# Fitting a nanobody to a hemerythrin-like protein

An exposed phenylalanine, followed directly by a proline within a helical stretch, marks this site on the target, a hemerythrin-like domain-containing protein from Ignavibacterium. Glutamates and other polar residues surround it. Every structure and binding effect described here is predicted by computation, and none is measured.

Target sequence: MKINNIDELKKLEIDDFTERLFQLHKSLLDEKRFSVNLYSVKLPDDRLVKDTAERLFKELKHHIYKEENILFPYLINLSRSSRNELPFEQPYFESVKNPIEILKSDHELIKDCVDKLKDFMKKSEVNSQHKISISEKLKNFLEDVERVIYLEDEILFPRAIQIEKSLLKK

Starting nanobody: EVQLVESGGGLVQAGGSLGLSCSASGLNFRANIMGWYRQAPGKQREFVARIGIFGSTDYADTVKGRFTISRDNAKNTVYLQMNSLKPEDTAVYYCSSSDYNGREYWGQGTLVTVSS

Computed backbone of the complex, before any changes:
Amino acid sequence: MKINNIDELKKLEIDDFTERLFQLHKSLLDEKRFSVNLYSVKLPDDRLVKDTAERLFKELKHHIYKEENILFPYLINLSRSSRNELPFEQPYFESVKNPIEILKSDHELIKDCVDKLKDFMKKSEVNSQHKISISEKLKNFLEDVERVIYLEDEILFPRAIQIEKSLLKK
Amino acid sequence: EVQLVESGGGLVQAGGSLGLSCSASGLNFRANIMGWYRQAPGKQREFVARIGIFGSTDYADTVKGRFTISRDNAKNTVYLQMNSLKPEDTAVYYCSSSDYNGREYWGQGTLVTVSS
Repeated sequence: MKINNIDELKKLEIDDFTERLFQLHKSLLDEKRFSVNLYSVKLPDDRLVKDTAERLFKELKHHIYKEENILFPYLINLSRSSRNELPFEQPYFESVKNPIEILKSDHELIKDCVDKLKDFMKKSEVNSQHKISISEKLKNFLEDVERVIYLEDEILFPRAIQIEKSLLKK
Repeated sequence: EVQLVESGGGLVQAGGSLGLSCSASGLNFRANIMGWYRQAPGKQREFVARIGIFGSTDYADTVKGRFTISRDNAKNTVYLQMNSLKPEDTAVYYCSSSDYNGREYWGQGTLVTVSS
């Protein structure tokens, strides 16, 4: 799936958008993909590099679990309520802003890990004439992580807040 | 009204297989997390399996590799395929549903008996 069509993604109903994000989440959480990406990169045998990569994957798993088990179910109901297919019911967390605040905090931790790994890759490329397509796989994985965070922070979360605000006025 | 109706329970020999199903009505099935729990005589109800709104699954350690949960959103039905059954799997199996507000709904249960 290409992310090049941001304007087209903005036209999707929020429940269709969350299903698109779920498919991206599946790709990011594929342990085979992660293992291949980590072991395919000839980074220095540095405990900090390994710890950062493992922390990234752990934080990503916990973040996506919260989205798929708490946020996304609410957004499916919110979408149906906005189409008058269900009565709107205020969530136990009062407003989607509250879980979004927590999820944005996760994004900052994940971005920190991504930035550190990109810096390590950059230093490795400078020091090796045998820079190889293997580091391209890890680069693509990190770019996919950044794109999912972008879609959530800049499109999904603002739209969810706006739709909820409209329903809460009633 | 929310209704969860289990079916497929019965008597089966150890090592055998059994499929349970649970039909749901009166809820937004697509947006609910569905699951299976079980309660053996004299014991507390315990978690068996859970399936999220997009098909992510989670299993109790005691059933991993033997049981498979699945859902069919078009039929508002969740399934539990149980393979390699053991006598300790004997229990009443309950279908569960959780919405985003933490409300939990339960079926009345279906008895599974595994004989040695």

Numbering is sequential along each chain, not by an antibody scheme. The binder's CDR2 loop meets that phenylalanine and proline, target Phe72 and Pro73. CDR1 lies by target Ile76 and Asn77, and CDR3 reaches the target loop from Glu89 to Tyr92. Each trial mutates the best binder so far, called the incumbent.

## Trial 1: asparagine 101 to aspartate

Would you estimate that this mutation strengthens, weakens or preserves binding?

Result: Weakens, by this estimate. In CDR3, Asn101 hydrogen-bonds to target Glu89 and the Tyr92 backbone, and rests against Pro91. The variant cannot be placed reliably, perhaps because aspartate brings a negative charge beside the glutamate.

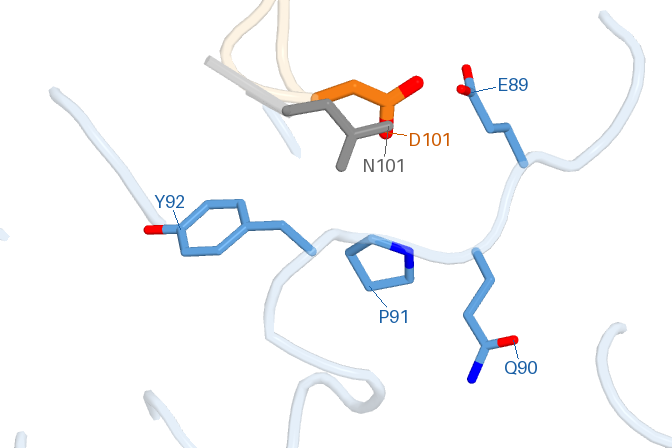
Asparagine 101 (gray) to aspartate (orange), overlaid on the earlier pose, with target Glu89 to Tyr92 in blue. The close-ups each come from a single predicted structure, whose polar contacts are dashed; a bond that most other predictions lack is treated as absent in the text.

## Trial 2: asparagine 101 to tryptophan

Does tryptophan here reduce binding?

Result: Yes, it is predicted to. No dependable pose emerges. The bulky ring probably cannot reproduce the small amide's hydrogen bonds to the target loop.

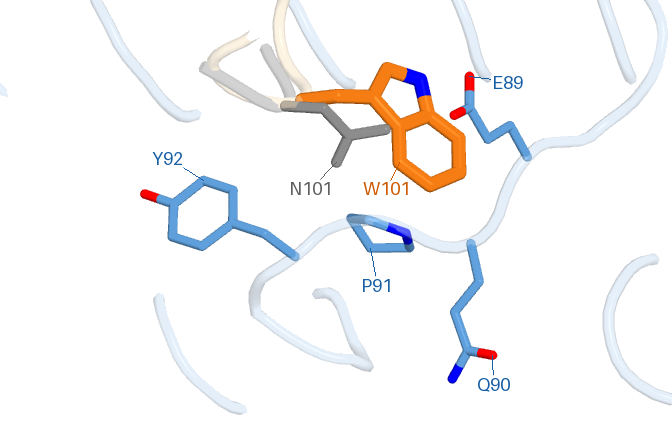
Asparagine 101 to tryptophan, overlaid beside target Glu89, Pro91 and Tyr92.

## Trial 3: tyrosine 100 to phenylalanine, asparagine 101 to serine, arginine 103 to phenylalanine

What would you expect these mutations to do to binding?

Result: Probably weaken it. Binder Tyr100 lies against target Pro73, Tyr74, Asn77 and Pro91 and hydrogen-bonds to the Glu89 backbone, while binder Arg103 forms a salt bridge with that glutamate. All three mutations alter partners of Glu89, which may explain the loss, but the new pose is uncertain.

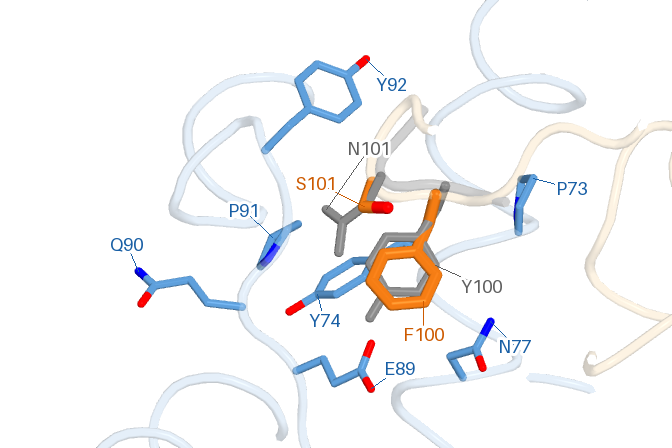
Tyrosine 100 to phenylalanine and asparagine 101 to serine, near target Pro73, Tyr74 and Glu89.

## Trial 4: asparagine 28 to aspartate, serine 56 to asparagine, aspartate 58 to lysine

Is binding strengthened, weakened or preserved?

Result: Weakened, by this estimate. Binder Asn28 hydrogen-bonds to target Asn77 and Arg80, and binder Ser56 to target Glu68, while binder Asp58 has no lasting contact. Those bonds may be disturbed, but the variant's placement is too doubtful to tell.

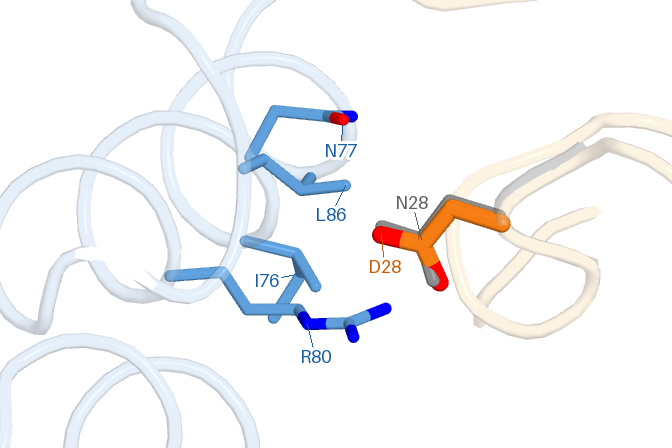
Asparagine 28 to aspartate, overlaid beside target Asn77, Arg80 and Leu86.

## Trial 5: serine 56 to tyrosine

Does this CDR2 mutation reduce binding?

Result: No, predicted binding holds. Position 56 trades its hydrogen bond to target Glu68 for contact with Phe22. Elsewhere, binder Asn101 gains packing against target Tyr92, and binder Asn28 loses its packing against target Arg80. The changes seem to cancel, and the incumbent stays.

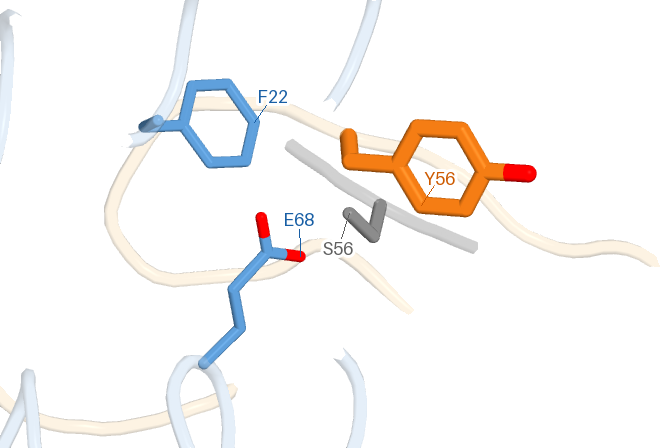
Serine 56 to tyrosine, with target Phe22 and Glu68.

## Trial 6: serine 98 to tyrosine

What, if anything, should this mutation do to binding?

Result: Probably nothing. Neither side chain at this CDR3 position keeps in touch with the target, so serine stays.

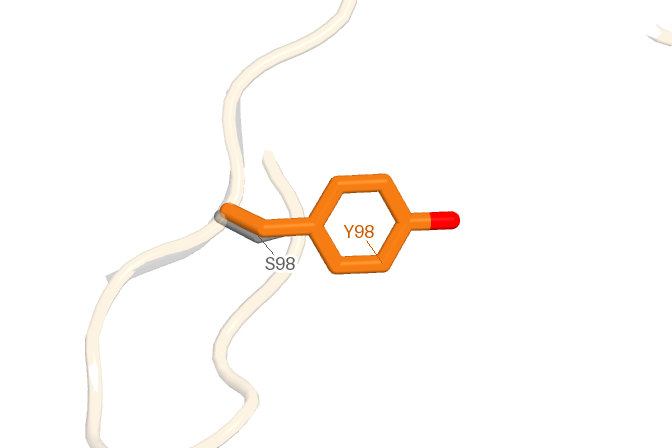
Serine 98 to tyrosine, with no target residue near enough to draw.

## Trial 7: arginine 30 to lysine, phenylalanine 54 to proline, asparagine 101 to glutamine

Do these mutations strengthen, weaken or preserve binding?

Result: Weaken, by this estimate. Binder Arg30 forms a salt bridge with target Glu19, and binder Phe54 nestles among target Thr18, Glu19, Phe22 and Phe72. Proline removes that aromatic surface and may distort CDR2, but no clear pose emerges and any of the three could be responsible.

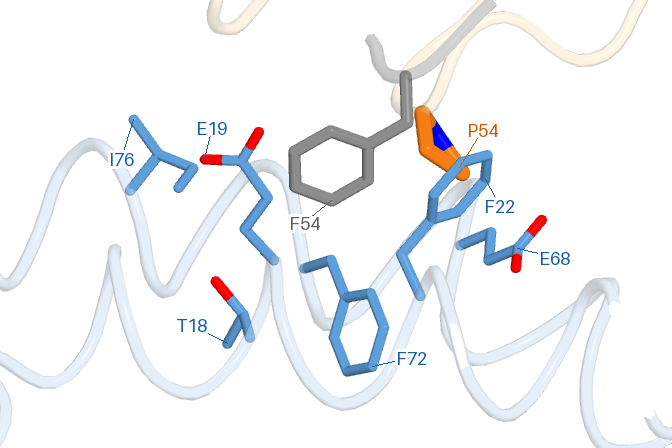
Phenylalanine 54 to proline, overlaid beside target Glu19, Phe22 and Phe72.

## Trial 8: arginine 30 to histidine, phenylalanine 54 to proline, tyrosine 100 to arginine

Does this combination reduce binding?

Result: Yes, in the prediction it does. The variant finds no convincing placement. It gives up a charge in CDR1 and aromatic rings in CDR2 and CDR3, plausibly loosening all three loops at once.

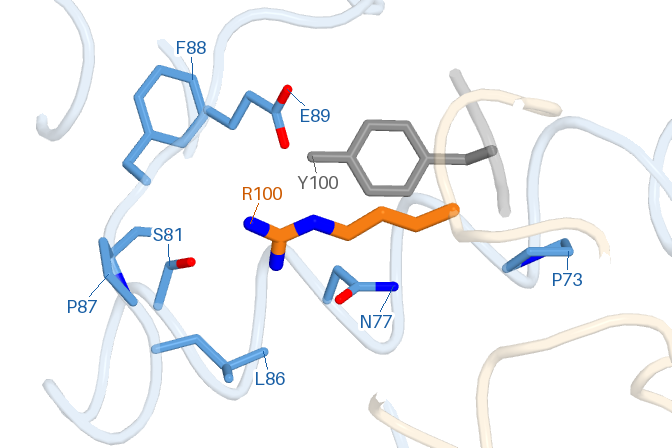
Tyrosine 100 to arginine, overlaid beside target Pro73, Asn77 and Glu89.

## Trial 9: phenylalanine 54 to leucine, serine 56 to alanine, tyrosine 100 to tryptophan

How would you expect binding to respond?

Result: It probably weakens. Leucine offers less surface, and alanine and tryptophan lack the hydroxyls available to target Glu68 and the Glu89 backbone. With the pose unresolved, these remain possible causes only.

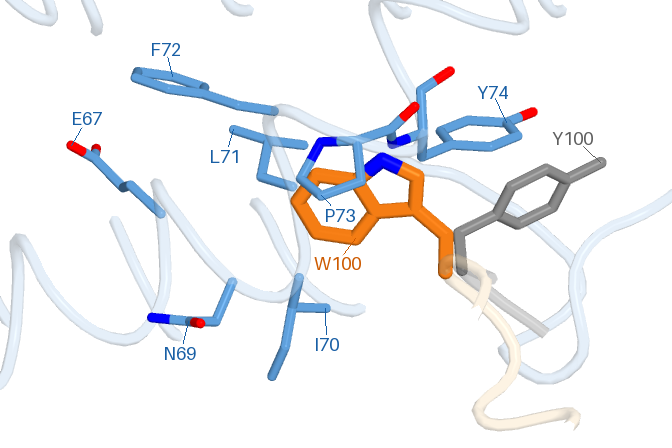
Tyrosine 100 to tryptophan, overlaid beside target Ile70, Pro73 and Tyr74.

## Trial 10: isoleucine 53 to tyrosine

What is your estimate: stronger, weaker or unchanged binding?

Result: Weaker, by this estimate. Binder Ile53 sits on target Phe72 and Pro73. The variant has no trustworthy pose, and a longer side chain with a polar tip may fit this nonpolar patch poorly.

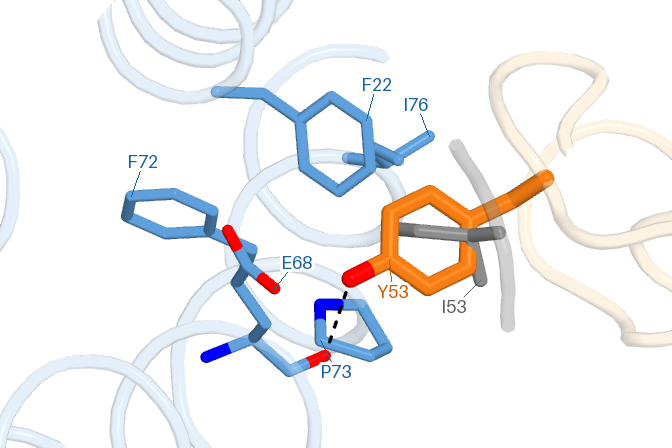
Isoleucine 53 to tyrosine, with target Phe22, Phe72 and Pro73.

## Trial 11: asparagine 28 to threonine, phenylalanine 54 to methionine, asparagine 101 to lysine

Do these mutations reduce binding?

Result: No, they increase predicted binding. Binder Thr28 keeps the hydrogen bonds to target Asn77 and Arg80, the flexible Met54 settles against target Phe22 and Glu68, and Lys101 forms a salt bridge with target Glu89.

Binder Ala31 and Ile53 gain contact with target Pro73 and Phe22, respectively. Against that, binder Tyr100 loses its bond to the Glu89 backbone, and binder Arg30 nears the like charge of target Arg83. This trial credits no single mutation, and all three enter the new incumbent.

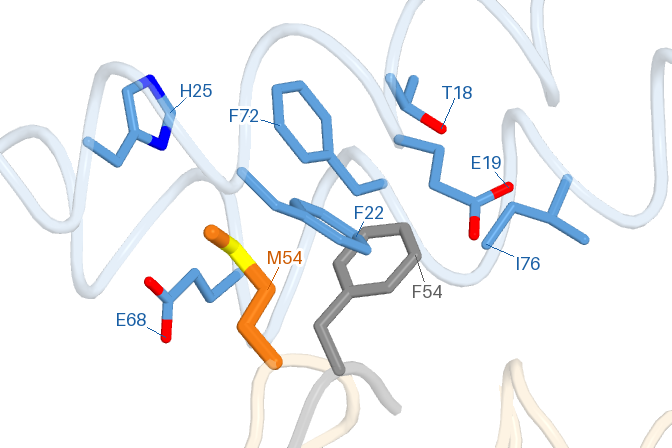
Phenylalanine 54 to methionine, with target Phe22, His25, Glu68 and Phe72.

## Trial 12: threonine 28 to glutamine

What should this CDR1 mutation do to binding?

Result: Probably weaken it greatly. The variant cannot be positioned with confidence. Threonine and asparagine both hold polar groups close to the backbone, so the longer glutamine may overshoot target Asn77 and Arg80.

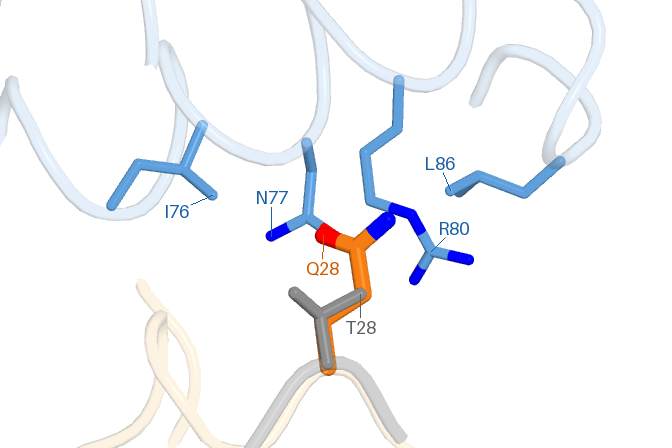
Threonine 28 to glutamine, overlaid beside target Asn77 and Arg80.

## Trial 13: lysine 101 to asparagine

Does this mutation strengthen, weaken or preserve binding?

Result: Strengthens, by this estimate. Asparagine replaces the salt bridge with hydrogen bonds to target Glu89 and the Tyr92 backbone, which apparently suit this loop better. Binder Met54 gains a backbone bond to target Lys26, though binder Ile33 loses contact with target Asn69.

This variant becomes the incumbent. It differs from the start only by Thr28 and Met54, so the earlier gain seems to lie with one or both of them.

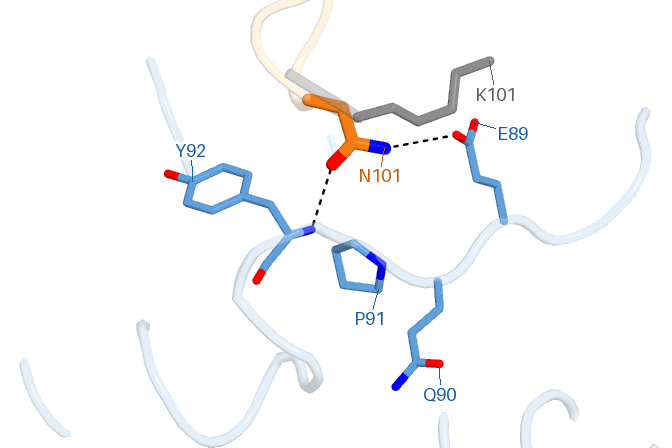
Lysine 101 to asparagine, with target Glu89, Pro91 and Tyr92.

## Trial 14: arginine 30 to lysine, isoleucine 53 to tyrosine, asparagine 101 to histidine

Does this set reduce binding?

Result: Yes, predicted binding falls sharply. In the incumbent, Arg30 bridges to target Asp15 and Glu19, and Ile53 touches target Phe22, Glu68, Phe72 and Pro73. The new contacts are uncertain. Tyrosine 53 is a suspect because it fares poorly alone, but the other mutations may contribute.

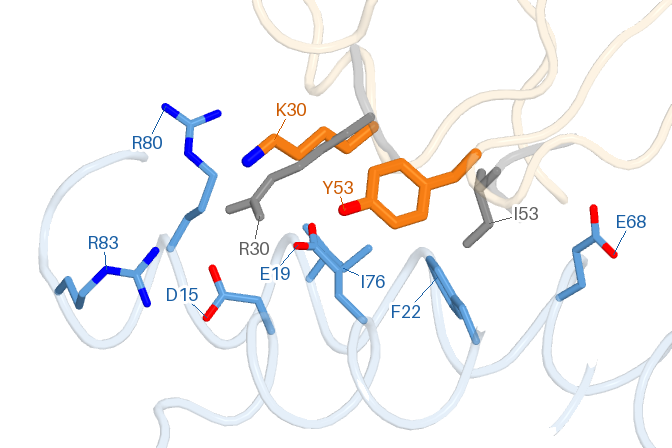
Isoleucine 53 to tyrosine and arginine 30 to lysine, overlaid beside target Asp15, Glu19, Phe22 and Phe72.

## Trial 15: serine 56 to phenylalanine

What would you expect phenylalanine here to do to binding?

Result: Probably strengthen it. The ring lies against target Lys26, Leu29 and Glu68, while the residue's backbone hydrogen-bonds to Glu68. Binder Met54 gains contact with target Glu67 but loses its bond to Lys26, and binder Ile33 regains target Asn69. Phe56 joins the incumbent.

Added nonpolar contact may explain the gain. Tyrosine here is neutral in trial 5, but in a binder with Asn28 and Phe54, so either its hydroxyl or its surroundings could account for the difference.

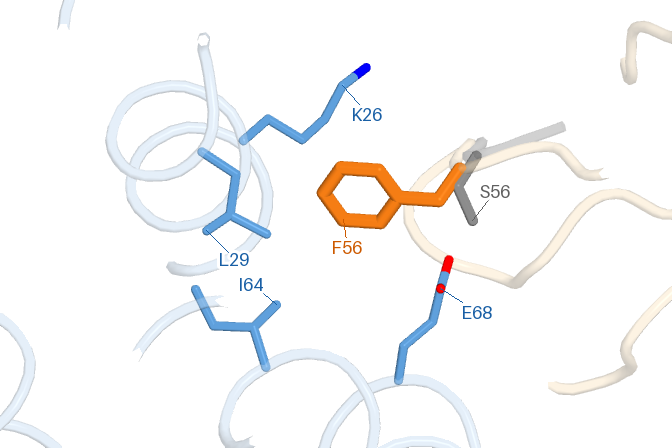
Serine 56 to phenylalanine, with target Lys26, Leu29, Ile64 and Glu68.

## Trial 16: threonine 28 to proline, arginine 30 to lysine, tyrosine 100 to histidine

Would you estimate stronger, weaker or preserved binding?

Result: Far weaker, by this estimate. Proline has no hydroxyl for target Asn77 and Arg80, lysine may span target Asp15 and Glu19 less well, and histidine offers a smaller ring to target Pro73 and Pro91. No reliable pose distinguishes these explanations, and the incumbent stays.

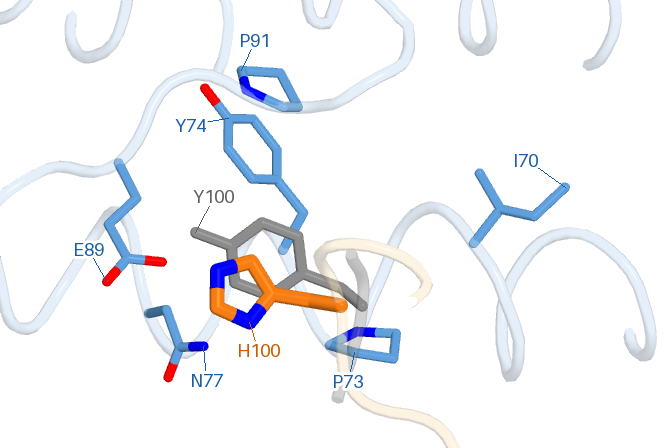
Tyrosine 100 to histidine, with target Pro73, Tyr74, Asn77 and Pro91.

## The final design

Final sequence: EVQLVESGGGLVQAGGSLGLSCSASGLTFRANIMGWYRQAPGKQREFVARIGIMGFTDYADTVKGRFTISRDNAKNTVYLQMNSLKPEDTAVYYCSSSDYNGREYWGQGTLVTVSS

The best design carries asparagine 28 to threonine, phenylalanine 54 to methionine and serine 56 to phenylalanine. It is predicted to bind far better than the start, with a confidently modelled interface.

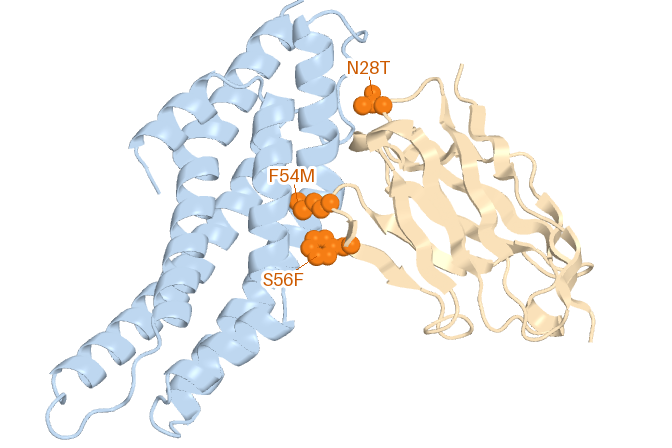
The final complex, with the target pale blue, the binder pale orange and the mutated side chains as orange spheres.

## What this target wants

The predictions favor a nonpolar CDR2. Binder Ile53 and Met54 cover target Phe22 and Phe72, binder Phe56 reaches target Lys26 and Leu29, and the loop's backbone hydrogen-bonds to target Glu68.

Around that core, they favor a short polar residue at binder position 28 for target Asn77 and Arg80, and asparagine at 101 for target Glu89 and Tyr92. Binder Arg30 and Arg103 supply salt bridges, and Tyr100 a ring between target Pro73 and Pro91. These three are mutated only in combinations, so their individual importance is less certain.

The predictions argue against glutamine at binder position 28, tyrosine at 53, and aspartate, tryptophan or lysine at 101. Proline at 28 or 54 also looks risky, though only on evidence from combined mutations.